Interviewer: What surface of the target does this antibody Fv cover?

Designer: A largely helical face of a DUF2059 domain-containing protein from Chitinophaga, where hydrophobic patches lie among polar and positively charged side chains. Every structure and binding outcome we discuss is a computed prediction, and none comes from an assay.

Interviewer: The target sequence is: MKKILFFFAFFLGVHAVQAQASKAPLQDLSGVTTSIMSKLSAKLGLTEVQQPKLTTLVTNFLTQKEQILPLQDTNPTAYTKKLASMQHGLFGAFKRILQADQYTALEALKPPANDVTNVLSKLFY

The starting design is: VH: EVQLVESGGGLVQPGGSLKLSCAASGFDLDDYEVHWVRQASGKGLEWVGRIGDFVGGYATAYAASMRGRLTISRDDSKNTAFLQMNSLKSDDTAMYYCVIQDFFGARQWGQGTLVTVSS VL: DIVMTQSPLSLSVTPGEPASISCRSSQSLQNKYGIQYLEWYLQKPGQSPQPLIYLASFLASGVPDRFSGSGSGTDFTLKIIRVEAEDAGTYYCMQSGRLPPTFGQGTRLEIK

Backbone model:
């Protein structure tokens, strides 16, 4: 709870919790990509054609996200702006590949901002 | 709607200078690298240079053939990038395009502005 | 600089027939995760280049699915399943993995 005393940083806890989740390193990019794709394939019912396409997009996104992670500390405003631009592109590409109901299901999979245990946080945050 | 519009082309004598503009509308140019690509009449495409976005520190890079004669700049408050060309030669005669680099996208090209270097 | 070589340089196709254009790079365009930094463009007469394919195989927005891209490493192919009159123009491949970005010399597609 003191580490979870993000609740006492609680008068500022939202910032501390969100910053902690945002700083999680992208170690083992291939393993993270596999975990993300396992969950997306299962939750969205990805076809054999969709699965490699989304894997390429997720891999590309995480590769580029890793390059900007240091900005979280040195220039948080720049990080937030660039990440938002990258996410807009990623989810636009998903929308072109996924059926409408799959895309709606994808949006429903967005974890809470403080969920460091959900691998999908690495796409949404 | 996303648009890129080049301007500032025209006729100039050898040794002269021109400043081209690339105005963006429908999106925030600050998020994108801006590239310049040229094409002489009836010829292929040749990259000229680029200016990075704010994440890349606005770093510039230029084609070796153009080094020392170009300056690429941007004014993101005007949503506009610029290509300053100096010491122009007749073989710089071409259509000049600005091109934005998108993270996941096909690149967006402007319609081009014609530069003619002739006495 | 990475040299991009297209083949053929000119192609004449009957409407409704397939077309195929090859692009080869002097160095691999693949990163360590298998991402292929190869793009395809169509330039119609009097127009700027328009995007067709990015990352070797992804259709640009608004591009009909009769277009497809494939390949990896140094060898890439653009295919048109059934050529239409509006497909006439010059096709360019471009690598975007290393500075400077470089283009193939172009393939002119004519419709008979």
């Amino acid at each position: 709870m003191k580490k979870i005393l993000f609740f006492f940083a609680f008068f500022l806890g939202v910032h501390a919790v969100q910053a902690q989740a945002s700083k999680a390193p992208l170690q083992d990019l291939s393993g993270v990509t596999t975990s993300i794709m396992s969950k997306l394939s299962a939750k969205l019912g990805l076809t054999e054609v969709q699965q490699p396409k989304l894997t390429t997009l997720v891999t590309n996104f995480l590769t580029q996200k890793e390059q900007i992670l240091p900005l979280q500390d040195t220039n948080p405003t720049a990080y937030t702006k660039k990440l938002a631009s990258m996410q807009h592109g990623l989810f636009g590409a998903f929308k072109r590949i996924l059926q409408a109901d799959q895309y709606t299901a994808l949006e429903a999979l967005k974890p809470p901002a403080n969920d460091v245990t959900n691998v999908l946080s690495k796409l949404f945050y | 709607e996303v648009q890129l519009v080049e301007s500032g082309g025209g006729l100039v004598q050898p040794g002269g200078s021109l400043k081209l503009s690339c105005a963006a509308s429908g999106f925030d140019l600050d998020d994108y690298e801006v590239h310049w690509v040229r094409q002489a009449s009836g010829k292929g495409l040749e990259w000229v240079g680029r200016i990075g976005d704010f994440v890349g520190g606005y770093a510039t890079a230029y084609a070796a053939s153009m080094r020392g004669r170009l300056t690429i700049s941007r004014d993101d408050s005007k949503n506009t990038a610029f290509l300053q060309m100096n010491s122009l030669k007749s073989d710089d005669t071409a259509m000049y395009y600005c091109v934005i680099q998108d993270f996941f996208g096909a690149r967006q090209w402007g319609q081009g502005t014609l530069v003619t270097v002739s006495s | 600089d990475i040299v991009m070589t297209q083949s053929p340089l000119s192609l004449s196709v009957t409407p409704g027939e397939p077309a195929s254009i090859s692009c080869r790079s002097s160095q691999s365009l693949q990163n360590k995760y298998g991402i292929q930094y190869l793009e395809w463009y169509l330039q119609k007469p009097g127009q700027s280049p328009q995007p067709l394919i990015y990352l070797a195989s992804f259709l640009a927005s608004g591009v009909p699915d009769r277009f497809s891209g494939s390949g990896s490493g140094t060898d890439f192919t653009l295919k048109i399943i059934r050529v239409e009159a509006e497909d006439a123009g010059t096709y360019y491949c471009m690598q975007s993995g290393r500075l400077p970005p470089t283009f193939g010399q172009g393939t002119r597609l004519e419709i008979k």

With each chain numbered sequentially, what touches what?

Designer: Heavy-chain Asp28, Asp30 and Asp31 form salt bridges with target Lys81, and heavy-chain Asp53 with target Lys82. Heavy-chain Phe103 and Phe104, in CDR-H3, lie against the stretches around target Phe61 and Met86. Light-chain Tyr33 and Ile35 in CDR-L1 and Phe58 in CDR-L2 cover much of the helix from target Lys53 to Asn60. This design is the current lead.

Interviewer: In the first round, what's the binding outcome of light-chain Y33K+L59Q?

Designer: A predicted reduction. Tyr33 rests on target Leu29 and Thr59, whereas lysine only grazes Thr59, and light-chain Ile35 loses that threonine too. Gln59 adds a hydrogen bond to target Arg96, but that apparently can't make up for the lost packing.

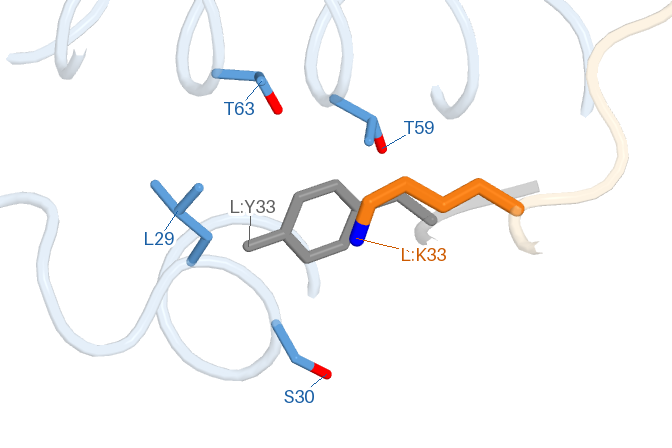
Light-chain Y33K beside target Leu29 and Thr59, with the old side chain gray, the new one orange and target residues blue. Here and below, any dashes link polar atoms that lie close in one sampled model; the text goes by what most predictions agree on, which may be fewer bonds.

Interviewer: Is the heavy-chain D30E+F104I variant a stronger or weaker binder than the current lead?

Designer: Neither, it's predicted to be about on par, so the lead stays. Glu30 preserves the salt bridge to target Lys81 and adds packing there. Phe104 touches target Leu57, Asn60, Phe61, Gly89 and Leu90, while isoleucine keeps only Gly89. The contacts don't explain why that costs so little.

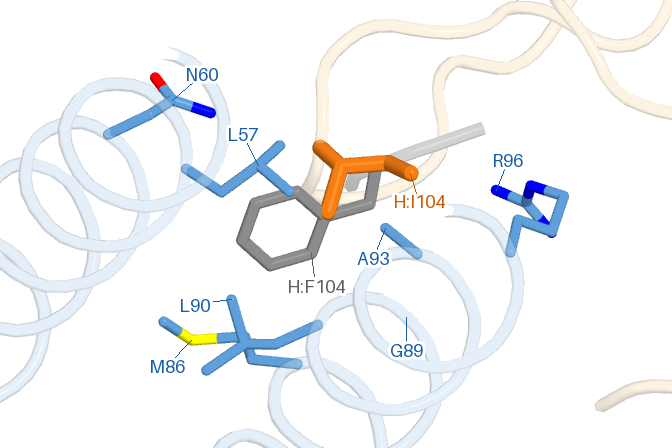
Heavy-chain F104I near target Leu57, Asn60, Gly89 and Leu90.

Interviewer: Does heavy-chain D30H with light-chain Y33L do anything to binding at all?

Designer: Yes, it weakens predicted binding. Leu33 retains tyrosine's contacts with target Leu29 and Thr59, but histidine gives up the salt bridge and hardly reaches target Lys81. That loss is a plausible cause, though the substitutions aren't separated.

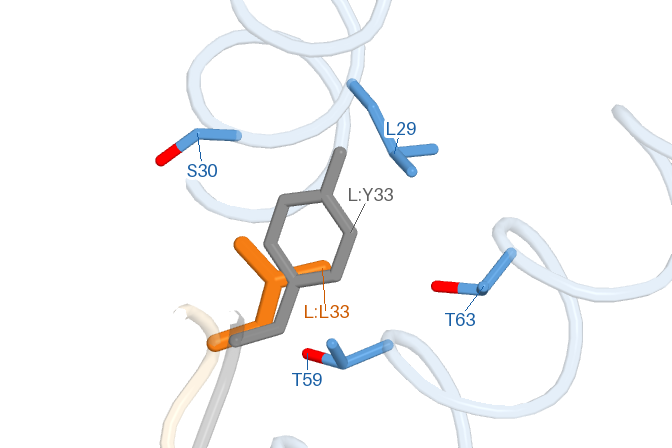
Light-chain Y33L beside target Leu29 and Thr59.

Interviewer: Tell me what light-chain I35F+F58I does to affinity for the target.

Designer: Lowers it sharply, by prediction. Ile35 originally sits against target Thr56, Thr59 and Asn60, and Phe58 against target Lys53, Thr56, Leu57 and Ile97. The variant can't be placed reliably, so there are no new contacts to read. A ring at 35 may be too bulky, but either substitution could be responsible.

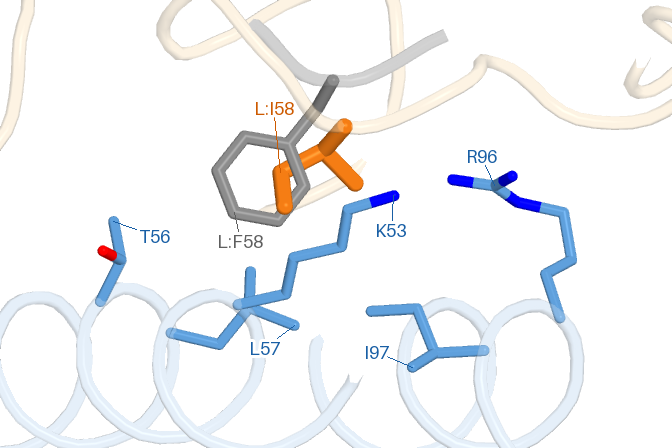
Light-chain F58I near target Lys53, Thr56, Leu57 and Ile97.

Interviewer: What's the binding outcome of light-chain I35L+F58Y?

Designer: A reduction in modelled binding. Tyr58 keeps phenylalanine's packing and adds hydrogen bonds to target Thr56 and the Lys53 backbone. However, Leu35 lets go of Thr56, and the antibody shifts. Extra hydrogen bonds needn't help, since they replace bonds to water and may require a less favorable fit.

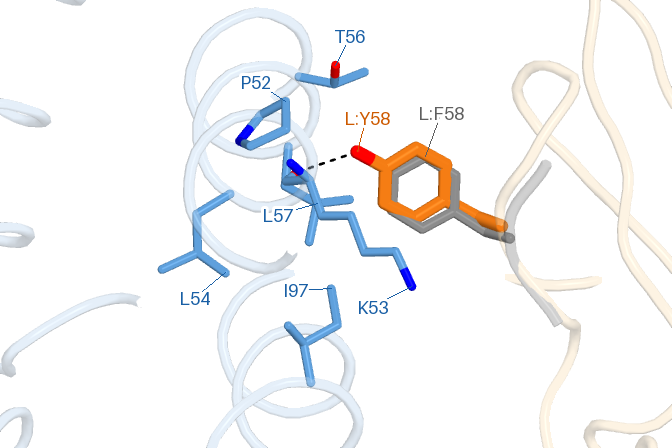
Light-chain F58Y among target Lys53, Thr56, Leu57 and Ile97.

Interviewer: Is heavy-chain D53Q+F54Y, in CDR-H2, stronger or weaker than the current lead?

Designer: Weaker, as computed. Gln53 still reaches target Lys82, but a neutral hydrogen bond replaces the salt bridge. Phe54 lies on target Ala78 and Lys81; tyrosine keeps Ala78 and hydrogen-bonds to target Asn75 as the binder repositions. I suspect the missing charge, without being able to isolate it.

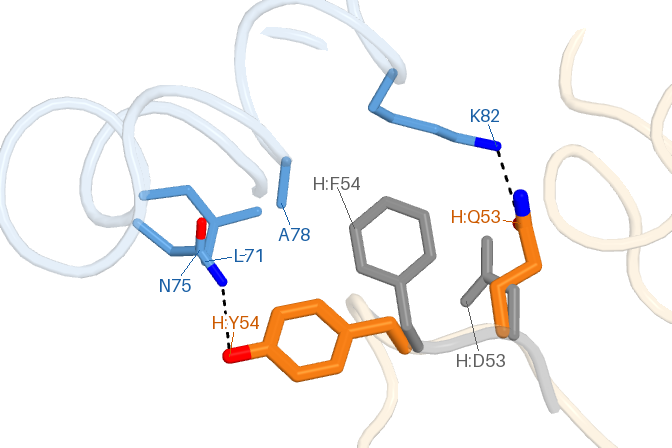
Heavy-chain D53Q+F54Y near target Asn75, Ala78 and Lys82, with the old binder laid onto the new pose.

Interviewer: Does heavy-chain D31K with light-chain F58W affect binding at all?

Designer: Yes, it's predicted to weaken it greatly, and no dependable complex emerges. Asp31 pairs with target Lys81, so lysine would put like charges together. Tryptophan would also need more room than Phe58 beside target Thr56 and Leu57. Either might disrupt the interface.

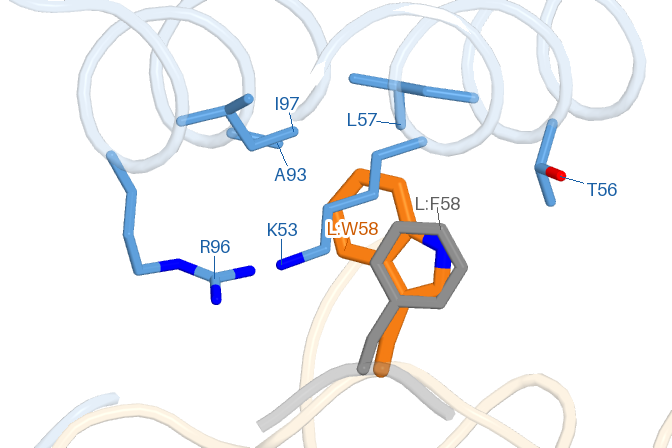
Light-chain F58W near target Lys53, Thr56, Leu57 and Ile97.

Interviewer: Tell me what light-chain I35N+F58W does to affinity.

Designer: Expected affinity falls steeply, again without a trustworthy placement. Asp31 is intact here, so a charge reversal isn't needed for such a drop. Suspicion falls on tryptophan, but asparagine also makes a hydrophobic contact with target Thr56 and Thr59 polar.

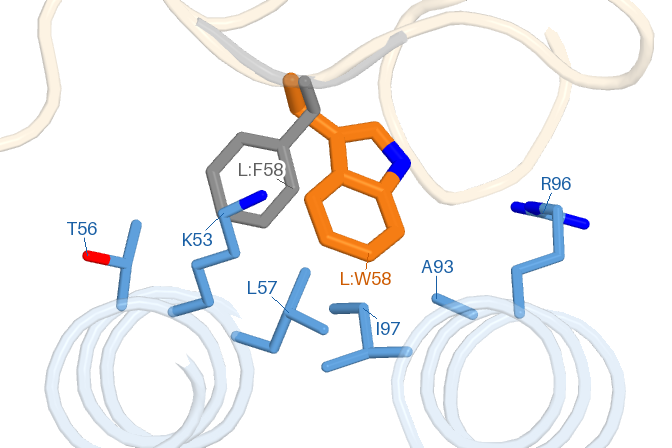
Light-chain F58W near target Thr56, Leu57 and Ile97, with the variant laid onto the earlier design's pose.

Interviewer: What's the outcome of light-chain I35N+L55Q?

Designer: A large predicted reduction, with the binding geometry left uncertain. Leu55, in CDR-L2, only brushes target Asn60, which Ile35 also contacts. Both become amides, which would be costly to bury without partners. Asn35 is common to two large drops now, though never tried alone.

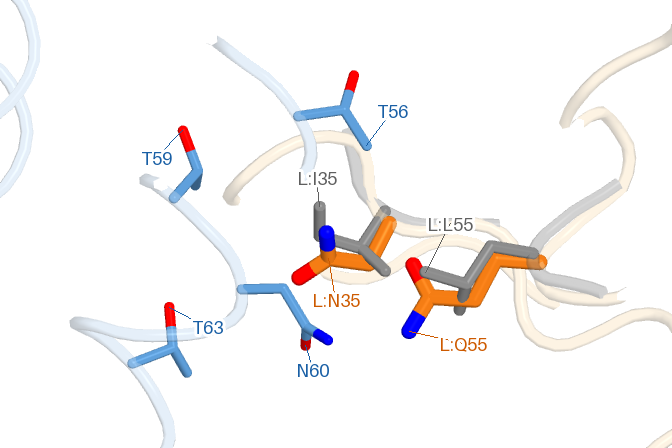
Light-chain I35N+L55Q near target Thr56, Thr59 and Asn60, with the variant laid onto the earlier design's pose.

Interviewer: Is heavy-chain F104M with light-chain I35A stronger or weaker than the current lead?

Designer: Weaker in the prediction. Methionine keeps only target Leu57 and Gly89 from phenylalanine's broad patch, alanine barely reaches target Asn60, and the binder settles differently. Since a variant with Ile104 held level, the shortened side chain at 35 seems the likelier cause.

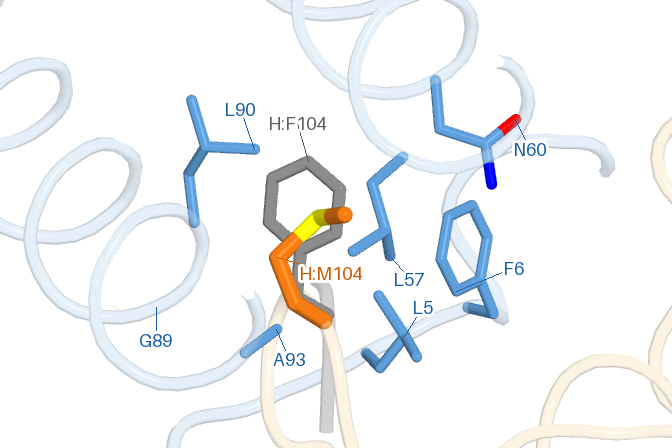
Heavy-chain F104M near target Leu57, Gly89 and Leu90, with the old binder laid onto the new pose.

Interviewer: Does light-chain F58I+L59Q do anything to binding?

Designer: Yes, it strengthens predicted binding greatly, and becomes the current lead. Ile58 keeps only target Lys53, and Gln59 lightly touches target Lys53 and Arg96, where leucine made no lasting contact. The new packing comes from neighbors: light-chain Leu55 on target Thr56 and Asn60, and light-chain Ser61 on Arg96. Removing the ring may let CDR-L2 sit closer. Each substitution appeared earlier in a losing pair, so those results couldn't rule it out.

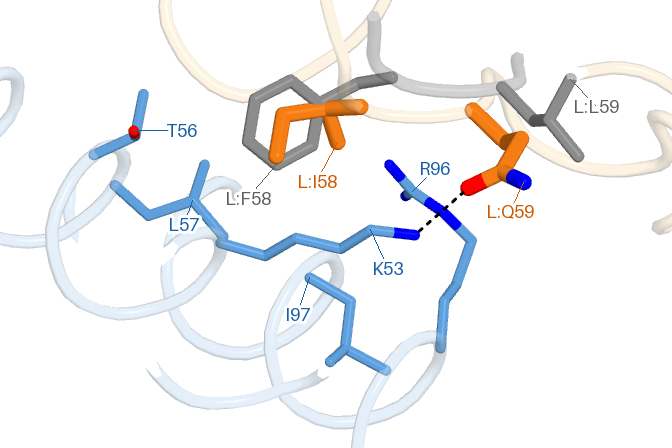
Light-chain F58I+L59Q near target Lys53, Thr56 and Arg96.

Interviewer: From this lead, tell me what light-chain Y33I+I35H does to affinity.

Designer: Lowers it considerably, by prediction. Ile33 exchanges target Leu29 and Thr59 for Thr63. His35 hydrogen-bonds to the backbone of target Asn60 but loses Thr56, and light-chain Leu55 comes off Asn60. The new bond seems poor compensation for the disturbed packing.

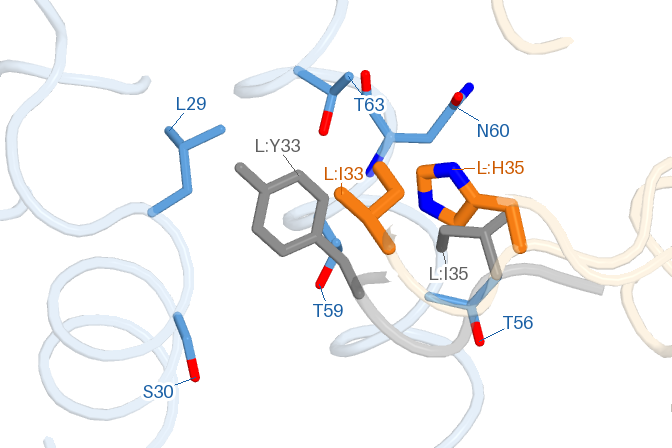
Light-chain Y33I+I35H near target Leu29, Thr59, Asn60 and Thr63.

Interviewer: What's the binding outcome of heavy-chain F54A with light-chain I35R?

Designer: A large computed reduction. In the current lead, heavy-chain Phe54 covers target Leu71 and Ala78, and Ile35 the helix around target Thr59. Neither replacement holds a steady contact, the antibody moves, and hydrogen bonds to target Lys82 and Asn60 disappear. Alanine is probably too short, and arginine too long and polar.

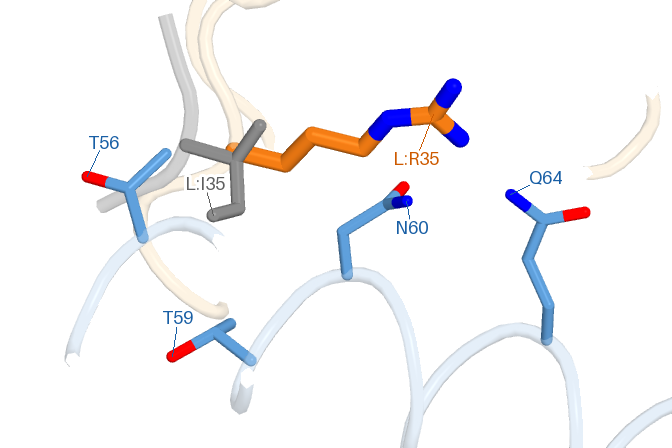
Light-chain I35R near target Thr56, Thr59 and Asn60.

Interviewer: Is light-chain I58Y+S61E stronger or weaker than the current lead?

Designer: Much weaker, as modelled. Tyr58 regains target Thr56, Leu57 and Ile97 and hydrogen-bonds to the Lys53 backbone, yet light-chain Ile35 and Leu55 both lose Thr56. Glu61 only skims target Arg96, where serine packed, and forms no salt bridge. A ring at 58 may win its contacts at its neighbors' expense, though glutamate could share the blame.

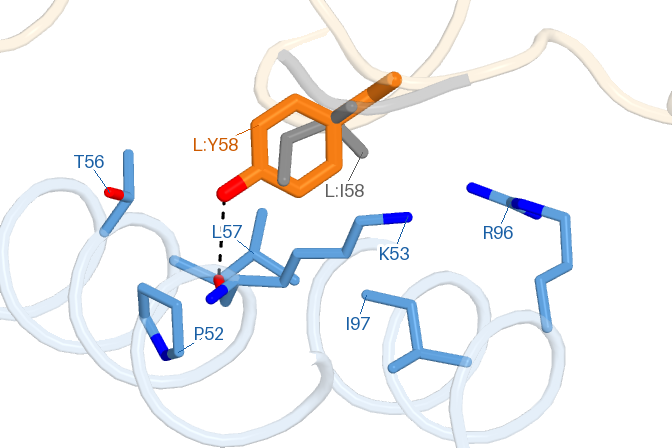
Light-chain I58Y among target Lys53, Thr56, Leu57 and Ile97.

Interviewer: Does heavy-chain F54Y with light-chain I35V change binding at all?

Designer: Yes, it strengthens predicted binding, and both substitutions enter the current lead. Heavy-chain Tyr54 trades target Leu71 for Lys81, keeps Ala78 and hydrogen-bonds to the Lys82 backbone. Unlike in its earlier appearance, heavy-chain Asp53 is still beside it. Valine drops target Thr56 but holds Thr59 and Asn60, while light-chain Tyr37 gains a hydrogen bond to Asn60. Valine retains isoleucine's branching in less space, which may help, but the credit can't be divided.

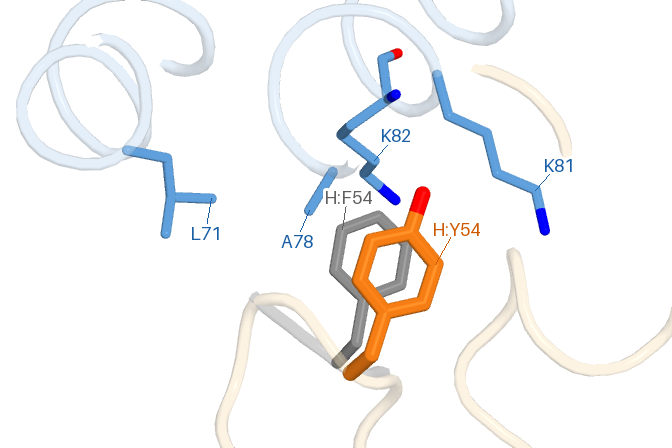
Heavy-chain F54Y near target Ala78, Lys81 and Lys82.

Interviewer: Tell me what light-chain N31I+Y33S does to this lead's affinity.

Designer: Leaves it about unchanged in the prediction, so the lead stands. Position 31 just grazes target Thr63 either way. Serine swaps tyrosine's packing on target Leu29 and Thr59 for a hydrogen bond to Thr63. The binder shifts, and light-chain Ile58 and Gln59 pick up target Thr56 and Lys53 respectively, perhaps balancing the loss.

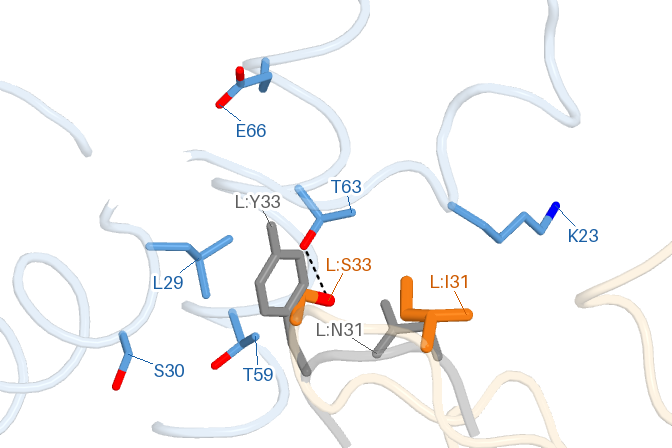
Light-chain N31I+Y33S near target Leu29, Thr59 and Thr63.

Interviewer: What's the outcome of heavy-chain D30S with light-chain Y33N?

Designer: No meaningful predicted shift, and neither is kept. Ser30 hydrogen-bonds to target Lys81 in place of the salt bridge, which may suffice with two other aspartates nearby. Asn33 loses target Thr59 but keeps Leu29 and hydrogen-bonds to Thr63.

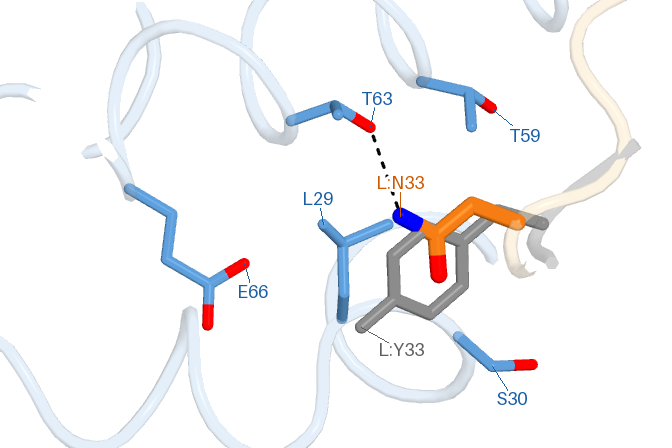
Light-chain Y33N near target Leu29, Thr59 and Thr63.

Interviewer: Which design comes out best overall?

Designer: The one with heavy-chain F54Y and light-chain I35V+F58I+L59Q. It has a confidently modelled interface and is predicted to bind far better than the start. Its sequence is: VH: EVQLVESGGGLVQPGGSLKLSCAASGFDLDDYEVHWVRQASGKGLEWVGRIGDYVGGYATAYAASMRGRLTISRDDSKNTAFLQMNSLKSDDTAMYYCVIQDFFGARQWGQGTLVTVSS VL: DIVMTQSPLSLSVTPGEPASISCRSSQSLQNKYGVQYLEWYLQKPGQSPQPLIYLASIQASGVPDRFSGSGSGTDFTLKIIRVEAEDAGTYYCMQSGRLPPTFGQGTRLEIK

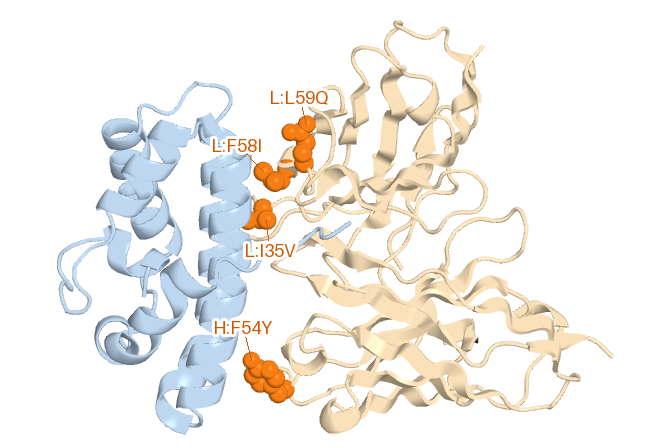
The whole final complex, with the target pale blue, the binder pale orange and side chains that differ from the start as orange spheres.

Interviewer: So what does this target want from a binder?

Designer: Bearing in mind that substitutions came in pairs, the predictions favor acidic partners for target Lys81 and Lys82 at heavy-chain 28, 31 and 53, with an acid or a small hydrogen-bonding residue at 30. Beside them, they favor tyrosine at heavy-chain 54, with Val55 covering target Ile68 and Leu71. Heavy-chain Phe104 ends up on target Phe61, Gln64 and Met86, although isoleucine seemed tolerable earlier.

On the light chain, they favor compact, branched hydrophobic residues against the target helix from Lys53 to Asn60: valine at 35, leucine at 55 and isoleucine at 58, the last paired with Gln59. Light-chain Tyr54, Gln59 and Ser61 surround target Arg96, and light-chain Tyr37 hydrogen-bonds to target Asn60. Light-chain 33 accepts tyrosine or a small polar residue that reaches target Thr63.

They argue against a positive charge facing target Lys81, against bulky, polar or very small residues at light-chain 35, and against tyrosine or tryptophan at light-chain 58. A side chain that lets its neighbors settle appears to be worth more here than one that makes many contacts itself.